A phenylalanine in a loop of the target offers the one aromatic ring that the starting nanobody packs against. The target is a dimeric dUTPase from Clostridium, of the all-alpha-NTP-PPase (MazG) superfamily, and the sequence may cover just one domain.

Target: MHIAKLFEIESKSDNKLFIDNSLSEYKIIARKHVQLHIALSDLASETKCYQYWIGKQKKLNADAILDKYIYCLKHIISLGLYNSYNDIDEIEIEPSEYCLSDQFLNLYIDINDLVISPSKDHFITLIEDYLSLGISLGFTEELITDSFSNCKKQLAL

Starting nanobody: EVQLVESGGGLVQPGGSLRLSCTASGMSSNPLIMGWYRQAPGNQRELAATILGKDVPNYADSVKGRFTISRDKNTVYLQMNSLKPEDTAVYYCHLEFLSSDSGIIDYWGQGTQVTVSS

Here is the predicted structure of the unmutated complex.
């Protein structure tokens, strides 16, 4: 997948955030991490993969799953830009053998590893695992790239 | 061309079991959702069971605990246990996926009859 295109699209976003200047850089990074956990959790919530019980009939919404997938992807790409990890051209996406719930657990670990030990290698692991989740959801590289390009949502929303 | 091949229907006594299968072919990508809808005479088609990805099932309240859905790649199975007369219906295989050109796309099987009668 051509990740450099995603970095370019996100870096050229016209939407600016009014940053709280009373926050230190470390507090800004911590809040970006919390926001990324929230975005990932919103996607997990939409899939209902957390339910270990047989509950009421669910209404699954494919468009909502895709929208939350792309929103979380925008947060990952934005984090890469902020930390200057954007010199990656392409990532080969490997299909995952894990179920959705295990993939989400691994993604939470990947986010925490990146916060505890910031590195390009940890960022690459996070985005590789996140793109593999997209394949598990039945999304093609074309669908992901086109949806990312057409998304106008601000990251704060 | 997308094709859905259904099998496993038939006549069974109350309390009996049947296993439906549906194999999808001719797709350019994996389906997001696969599963089964059912339609009894005079009623609207309703969800029986669907599965998201490999492992996130969704059941109608009327079949919970009796039906089990599973998926292996492009084949979906519905194990129907403790069958009741009210489970009598035509069962339609259904798949749903997203396309960048067309949005949500769904396909339906031709249907397989399940009859539960003493």

Numbering is sequential along each chain, with no antibody scheme. That phenylalanine is target F139, and it meets binder L98 in CDR3. Binder CDR2 lies against target T47, L60 and L100 and hydrogen-bonds to the backbone of target K58.

Every structure and binding outcome here is an in silico prediction, not a measurement. Each trial mutates the incumbent, the best binder so far, and is compared with it.

## Trial 1: N58 and S100

Binder N58 packs on target K58 and bonds to its backbone, while binder S100 rests on target L143 and D146. What follows from N58->S and S100->L?

Result: Predicted binding is essentially unchanged, and the incumbent stays. The leucine adds target E142, but the serine packs on target Q57 instead of K58. Hydrogen bonds from binder P57 and D61 also disappear, so gains and losses may cancel.

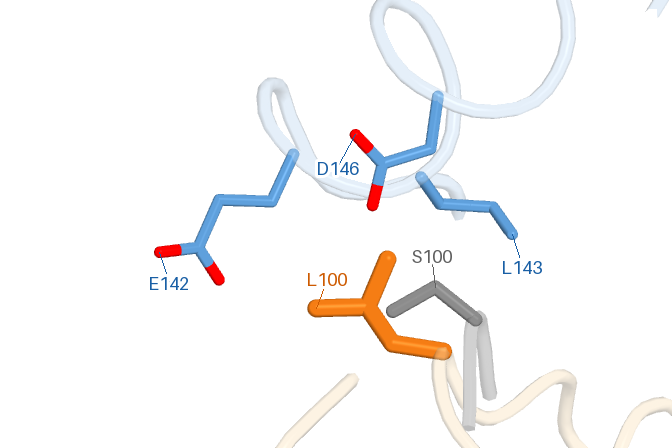
S100->L beside target E142, L143 and D146, with the old side chain gray, the new one orange and target residues blue. Each close-up shows one of several predicted models, with close polar atoms joined by dashes; the text goes by what most predictions agree on, which may be fewer bonds.

## Trial 2: S29 and P57

Binder S29 grazes target G138 and T140, and the backbone of binder P57 bonds to target K58. How do S29->V and P57->Y fare?

Result: The variant ranks worse and has no reliable pose. Losing proline's rigidity could loosen CDR2, though either mutation may be responsible.

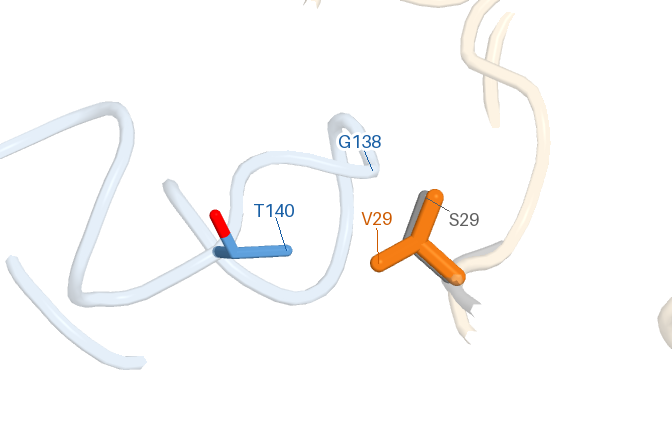
S29->V near target G138 and T140.

## Trial 3: L32 and I105

In CDR1, L32 packs on target A62 and L137, while I105 in CDR3 has no lasting contact. What happens with the smaller side chains of L32->V and I105->V?

Result: Predicted binding is reduced, and the model cannot place the binder with confidence. Valine may be too short to bridge the two hydrophobic partners of L32, but an indirect effect at 105 remains possible.

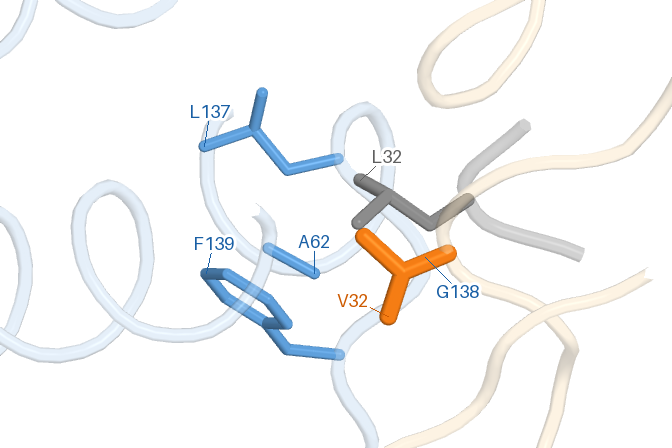
L32->V with target A62, L137, G138 and F139.

## Trial 4: N30 and I104

Binder N30 brushes target I135 and G138, and binder I104 leans on target A62 and D63. Where do N30->S and I104->M lead?

Result: The pair underperforms in silico, leaving the pose uncertain. Flexible methionine might fit less snugly than isoleucine, although the two effects cannot be separated.

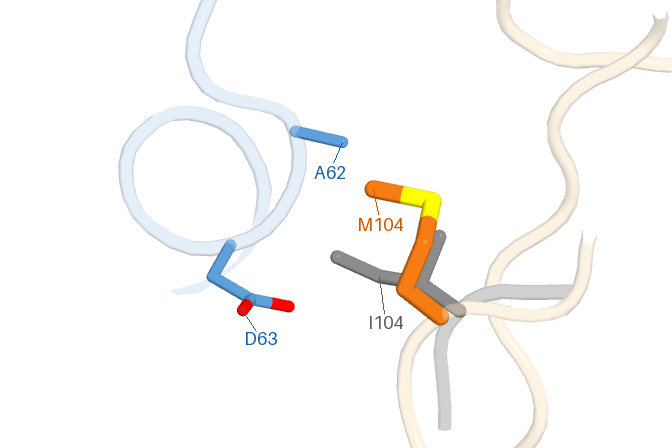
I104->M beside target A62 and D63.

## Trial 5: P57 and Y59

Near the backbone bond between binder P57 and target K58, binder Y59 lightly touches target I54 and Q57. What do P57->R and Y59->I do?

Result: They are strongly disfavored by the calculation, and no convincing pose emerges. Arginine brings positive charge toward a lysine-rich target loop, while removing the tyrosine may unsettle CDR2 itself.

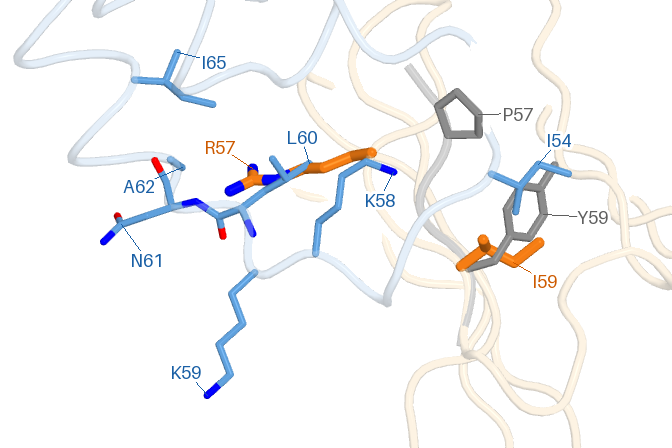
P57->R and Y59->I overlaid on the incumbent's pose, with target I54, K58 through A62, and I65.

## Trial 6: L98 and D106

In CDR3, L98 packs on target A62, L66 and F139, whereas D106 has no steady partner. How does the binder respond to L98->F and D106->Q?

Result: Predicted binding is improved, and both mutations enter the incumbent. F98 keeps the leucine's partners and adds target L143, so its ring plausibly fills this hydrophobic patch more fully. Elsewhere, binder S29 gains a bond to the backbone of target G138, while binder L52 leaves target I65 and binder S100 eases off target D146. Q106 makes no steady contact, but removing a negative charge could also contribute.

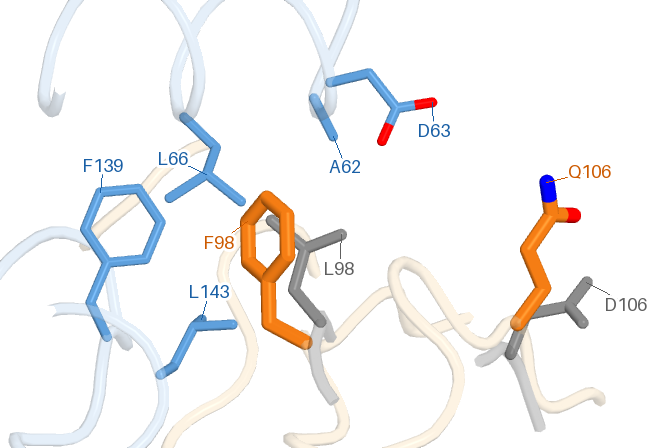
L98->F and D106->Q, with target A62, D63, L66, F139 and L143.

## Trial 7: I104

Binder I104 now packs only on target A62. Does I104->L, which simply moves the side chain's branch point, matter?

Result: It outperforms the incumbent in silico and is carried forward. L104 reaches target D63 as well as A62, and binder F98 also meets D63, although the S29 bond is lost. This lone mutation earns the credit, probably because leucine's shape sits better against the helix.

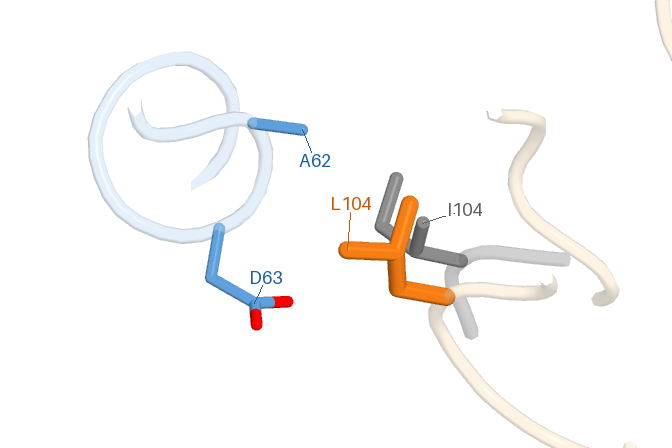
I104->L against target A62 and D63.

## Trial 8: N30

At the edge of the site, binder N30 just skims target G138. What comes of the long, positive side chain of N30->R?

Result: The ranking is about level, so the incumbent stands. R30 only brushes target P95, I135, S136 and G138. New hydrogen bonds, from binder K54 to the backbone of target E97 and from binder S100 to target E142, bring no net predicted gain, perhaps because water competes for such partners.

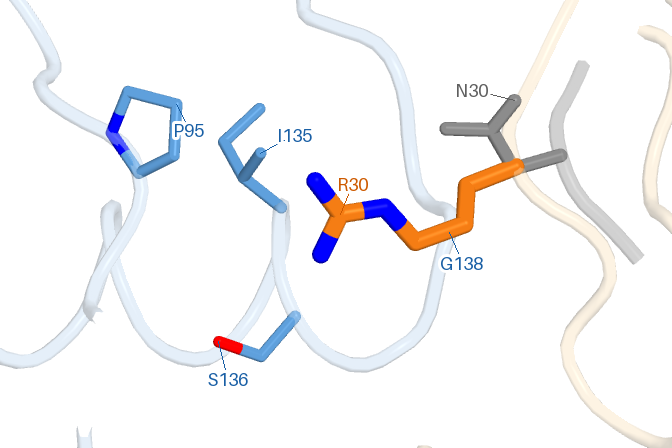
N30->R near target P95, I135, S136 and G138.

## Trial 9: L52 and F98

Binder L52 packs on target L60, and binder F98 sits among target A62, D63, L66, F139 and L143. What is the effect of L52->R and F98->W?

Result: Predicted binding is greatly reduced, with no dependable pose. Arginine puts a charge against a hydrophobic surface, and tryptophan may overfill the patch that phenylalanine fits. Either could suffice.

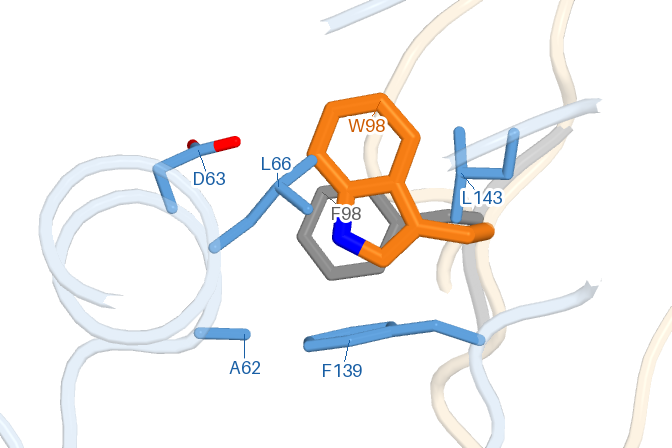
F98->W overlaid on the incumbent's pose, with target A62, D63, L66, F139 and L143.

## Trial 10: N58 and S100

Binder N58 still bonds to the backbone of target K58, and binder S100 now only grazes target E142 and D146. How do N58->L and S100->G compare?

Result: This variant ranks far worse. L58 packs on target Q57, K58 and K59, but its side chain cannot hydrogen-bond. Binder P57 and D61 lose their bonds too, and binder L47 leaves target Q57. Trial 1 loses the same bonds without a net penalty, so the difference may lie at 100, where glycine offers no packing in return.

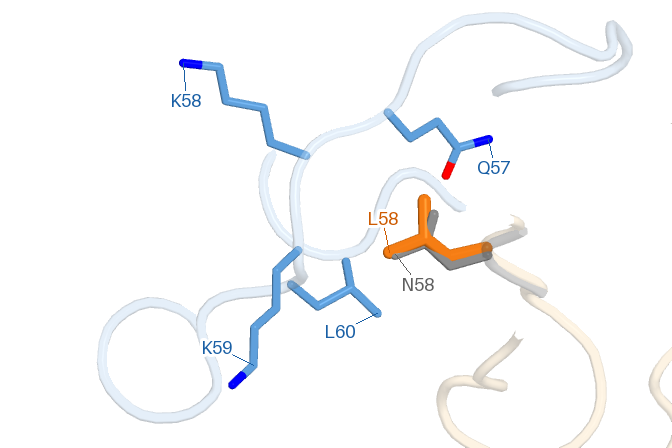
N58->L along target Q57, K58, K59 and L60.

## Trial 11: N30 and K54

Binder N30 lies lightly against target G138, as binder K54 does against target E97. What do N30->E and K54->W bring?

Result: The variant underperforms badly in silico. E30 still only skims G138, and W54 scarcely reaches target S96. Binder K64 gains a bond to target G55, but binder P57 and D61 lose theirs to target K58 and Q57. This suggests that CDR2 shifts while the large ring finds nothing to pack on.

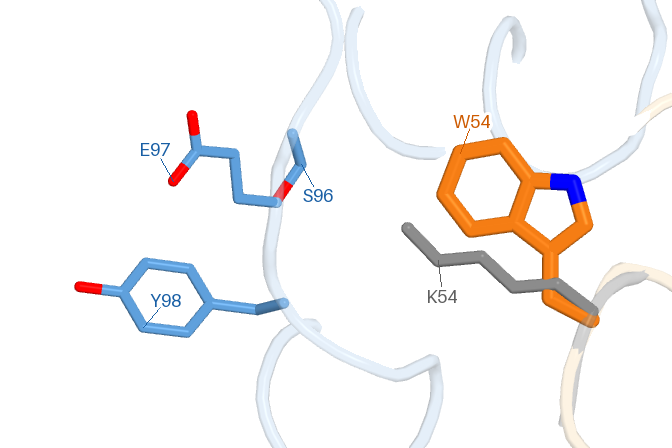
K54->W near target S96, E97 and Y98.

## Trial 12: L52 and S100

Binder L52 rests on target L60, and binder S100 sits loosely by target E142 and D146. How does the site take the rings of L52->H and S100->F?

Result: The calculation heavily disfavors them and settles on no clear pose. Histidine, like arginine earlier, replaces a hydrophobic contact with a polar group, and phenylalanine may crowd the target helix. Neither is tested alone.

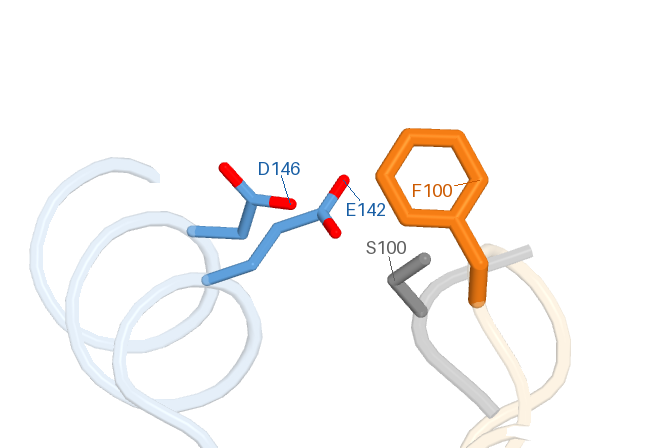
S100->F overlaid on the incumbent's pose, beside target E142 and D146.

## Trial 13: N30 and P57

Binder N30 has only its glancing contact with target G138, while binder P57 holds its backbone bond to target K58. What about N30->D with P57->R?

Result: Predicted binding is reduced. D30 behaves much like the asparagine, but R57 makes no lasting contact. Binder N58 stops packing on K58, and binder D61 loses its bond to target Q57. Proline probably helps shape this stretch for backbone pairing, though the added charges may also matter.

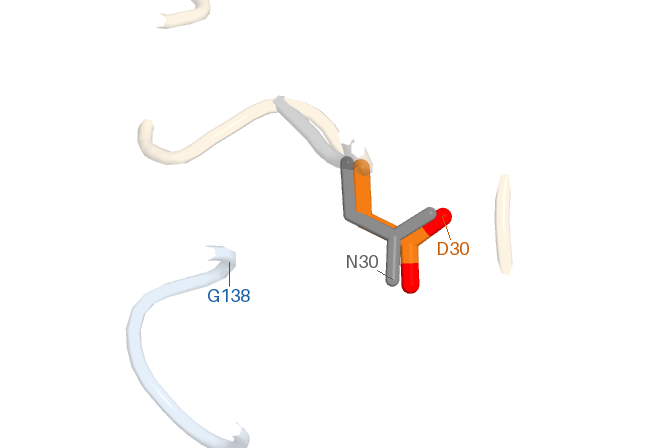
N30->D beside target G138.

## Trial 14: I33 and K54

Binder I33 packs on target L60, and binder K54 brushes target E97. Which way do I33->L and K54->S move the prediction?

Result: The design ranks much worse. L33 keeps the L60 contact, while S54 has no steady partner. Binder L52 gains target L100 and binder K64 bonds to target G55, but the P57 and D61 bonds vanish. The resemblance to trial 11 points to position 54 without proving it.

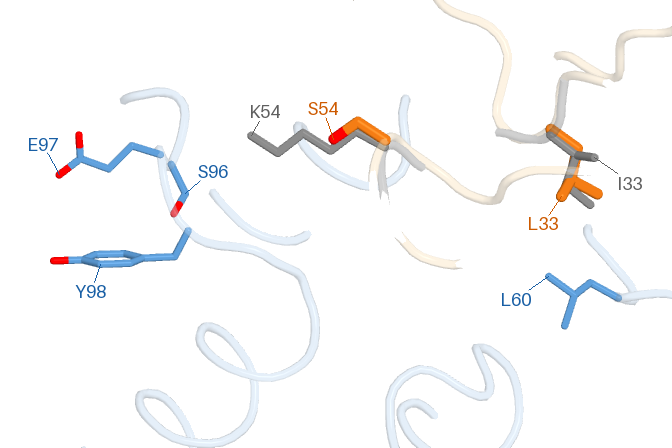
I33->L and K54->S, with target L60, S96, E97 and Y98.

## Trial 15: K54 and S100

Binder K54 has slight contact with target E97, as does binder S100 with target E142 and D146. What is the verdict on K54->P and S100->A?

Result: The pair is favored by the calculation and becomes the incumbent. P54 packs on target L100, and A100 on target E142 and L143. Unlike tryptophan or serine, proline may fix the CDR2 turn in a useful shape, while alanine supplies a compact nonpolar contact. The pair prevails even though binder I33 leaves target L60, binder L104 leaves target D63, and binder D101 nears the like-charged target E142.

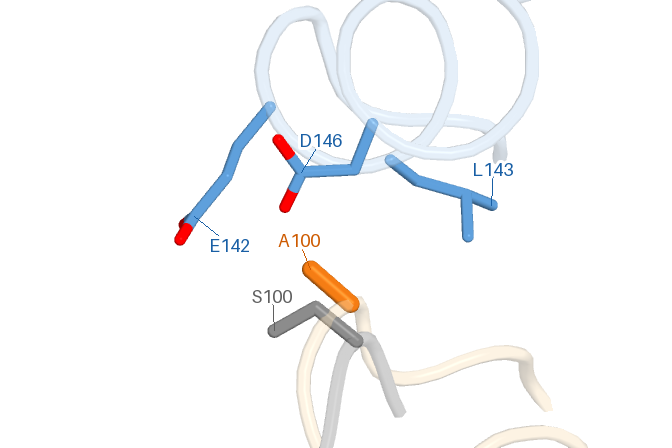
S100->A beside target E142, L143 and D146.

## What this target wants

The best design carries K54->P, L98->F, S100->A, I104->L and D106->Q. It ranks far better than the start, with a confidently predicted interface.

Final nanobody: EVQLVESGGGLVQPGGSLRLSCTASGMSSNPLIMGWYRQAPGNQRELAATILGPDVPNYADSVKGRFTISRDKNTVYLQMNSLKPEDTAVYYCHLEFFSADSGLIQYWGQGTQVTVSS

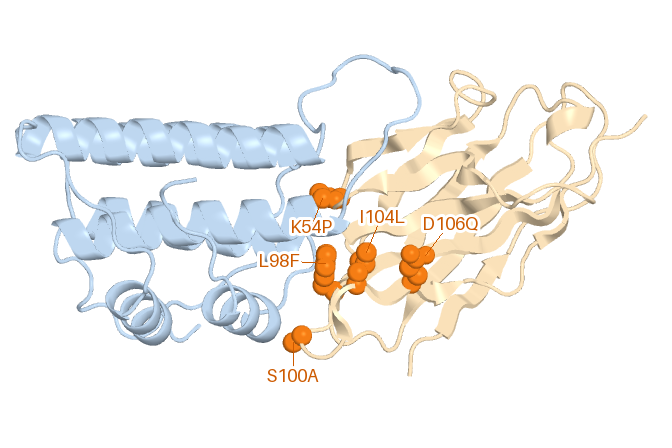
The final complex, with the target pale blue, the binder pale orange and the side chains that differ from the start as orange spheres.

The predictions favor hydrophobic side chains over target A62, L66, L137, F139 and L143: phenylalanine at binder 98, leucine at 32 and 104, and alanine at 100. Only the preference for leucine over isoleucine at 104 is isolated; the rest are inferred from paired mutations.

In CDR2, they favor L52 against target T47 and L60, and P54 against target L100. Binder P57, N58 and framework D61 retain hydrogen bonds to target K58 and Q57. Binder D55 and V56, never varied, anchor the loop at target K48, C49, C99 and L100.

The calculations advise against polar residues at binder 52, replacing P57, and tryptophan or serine at 54. Tryptophan at 98, and glycine or phenylalanine at 100, also appear only in disfavored variants. No substitution tried at peripheral position 30 yields a predicted gain.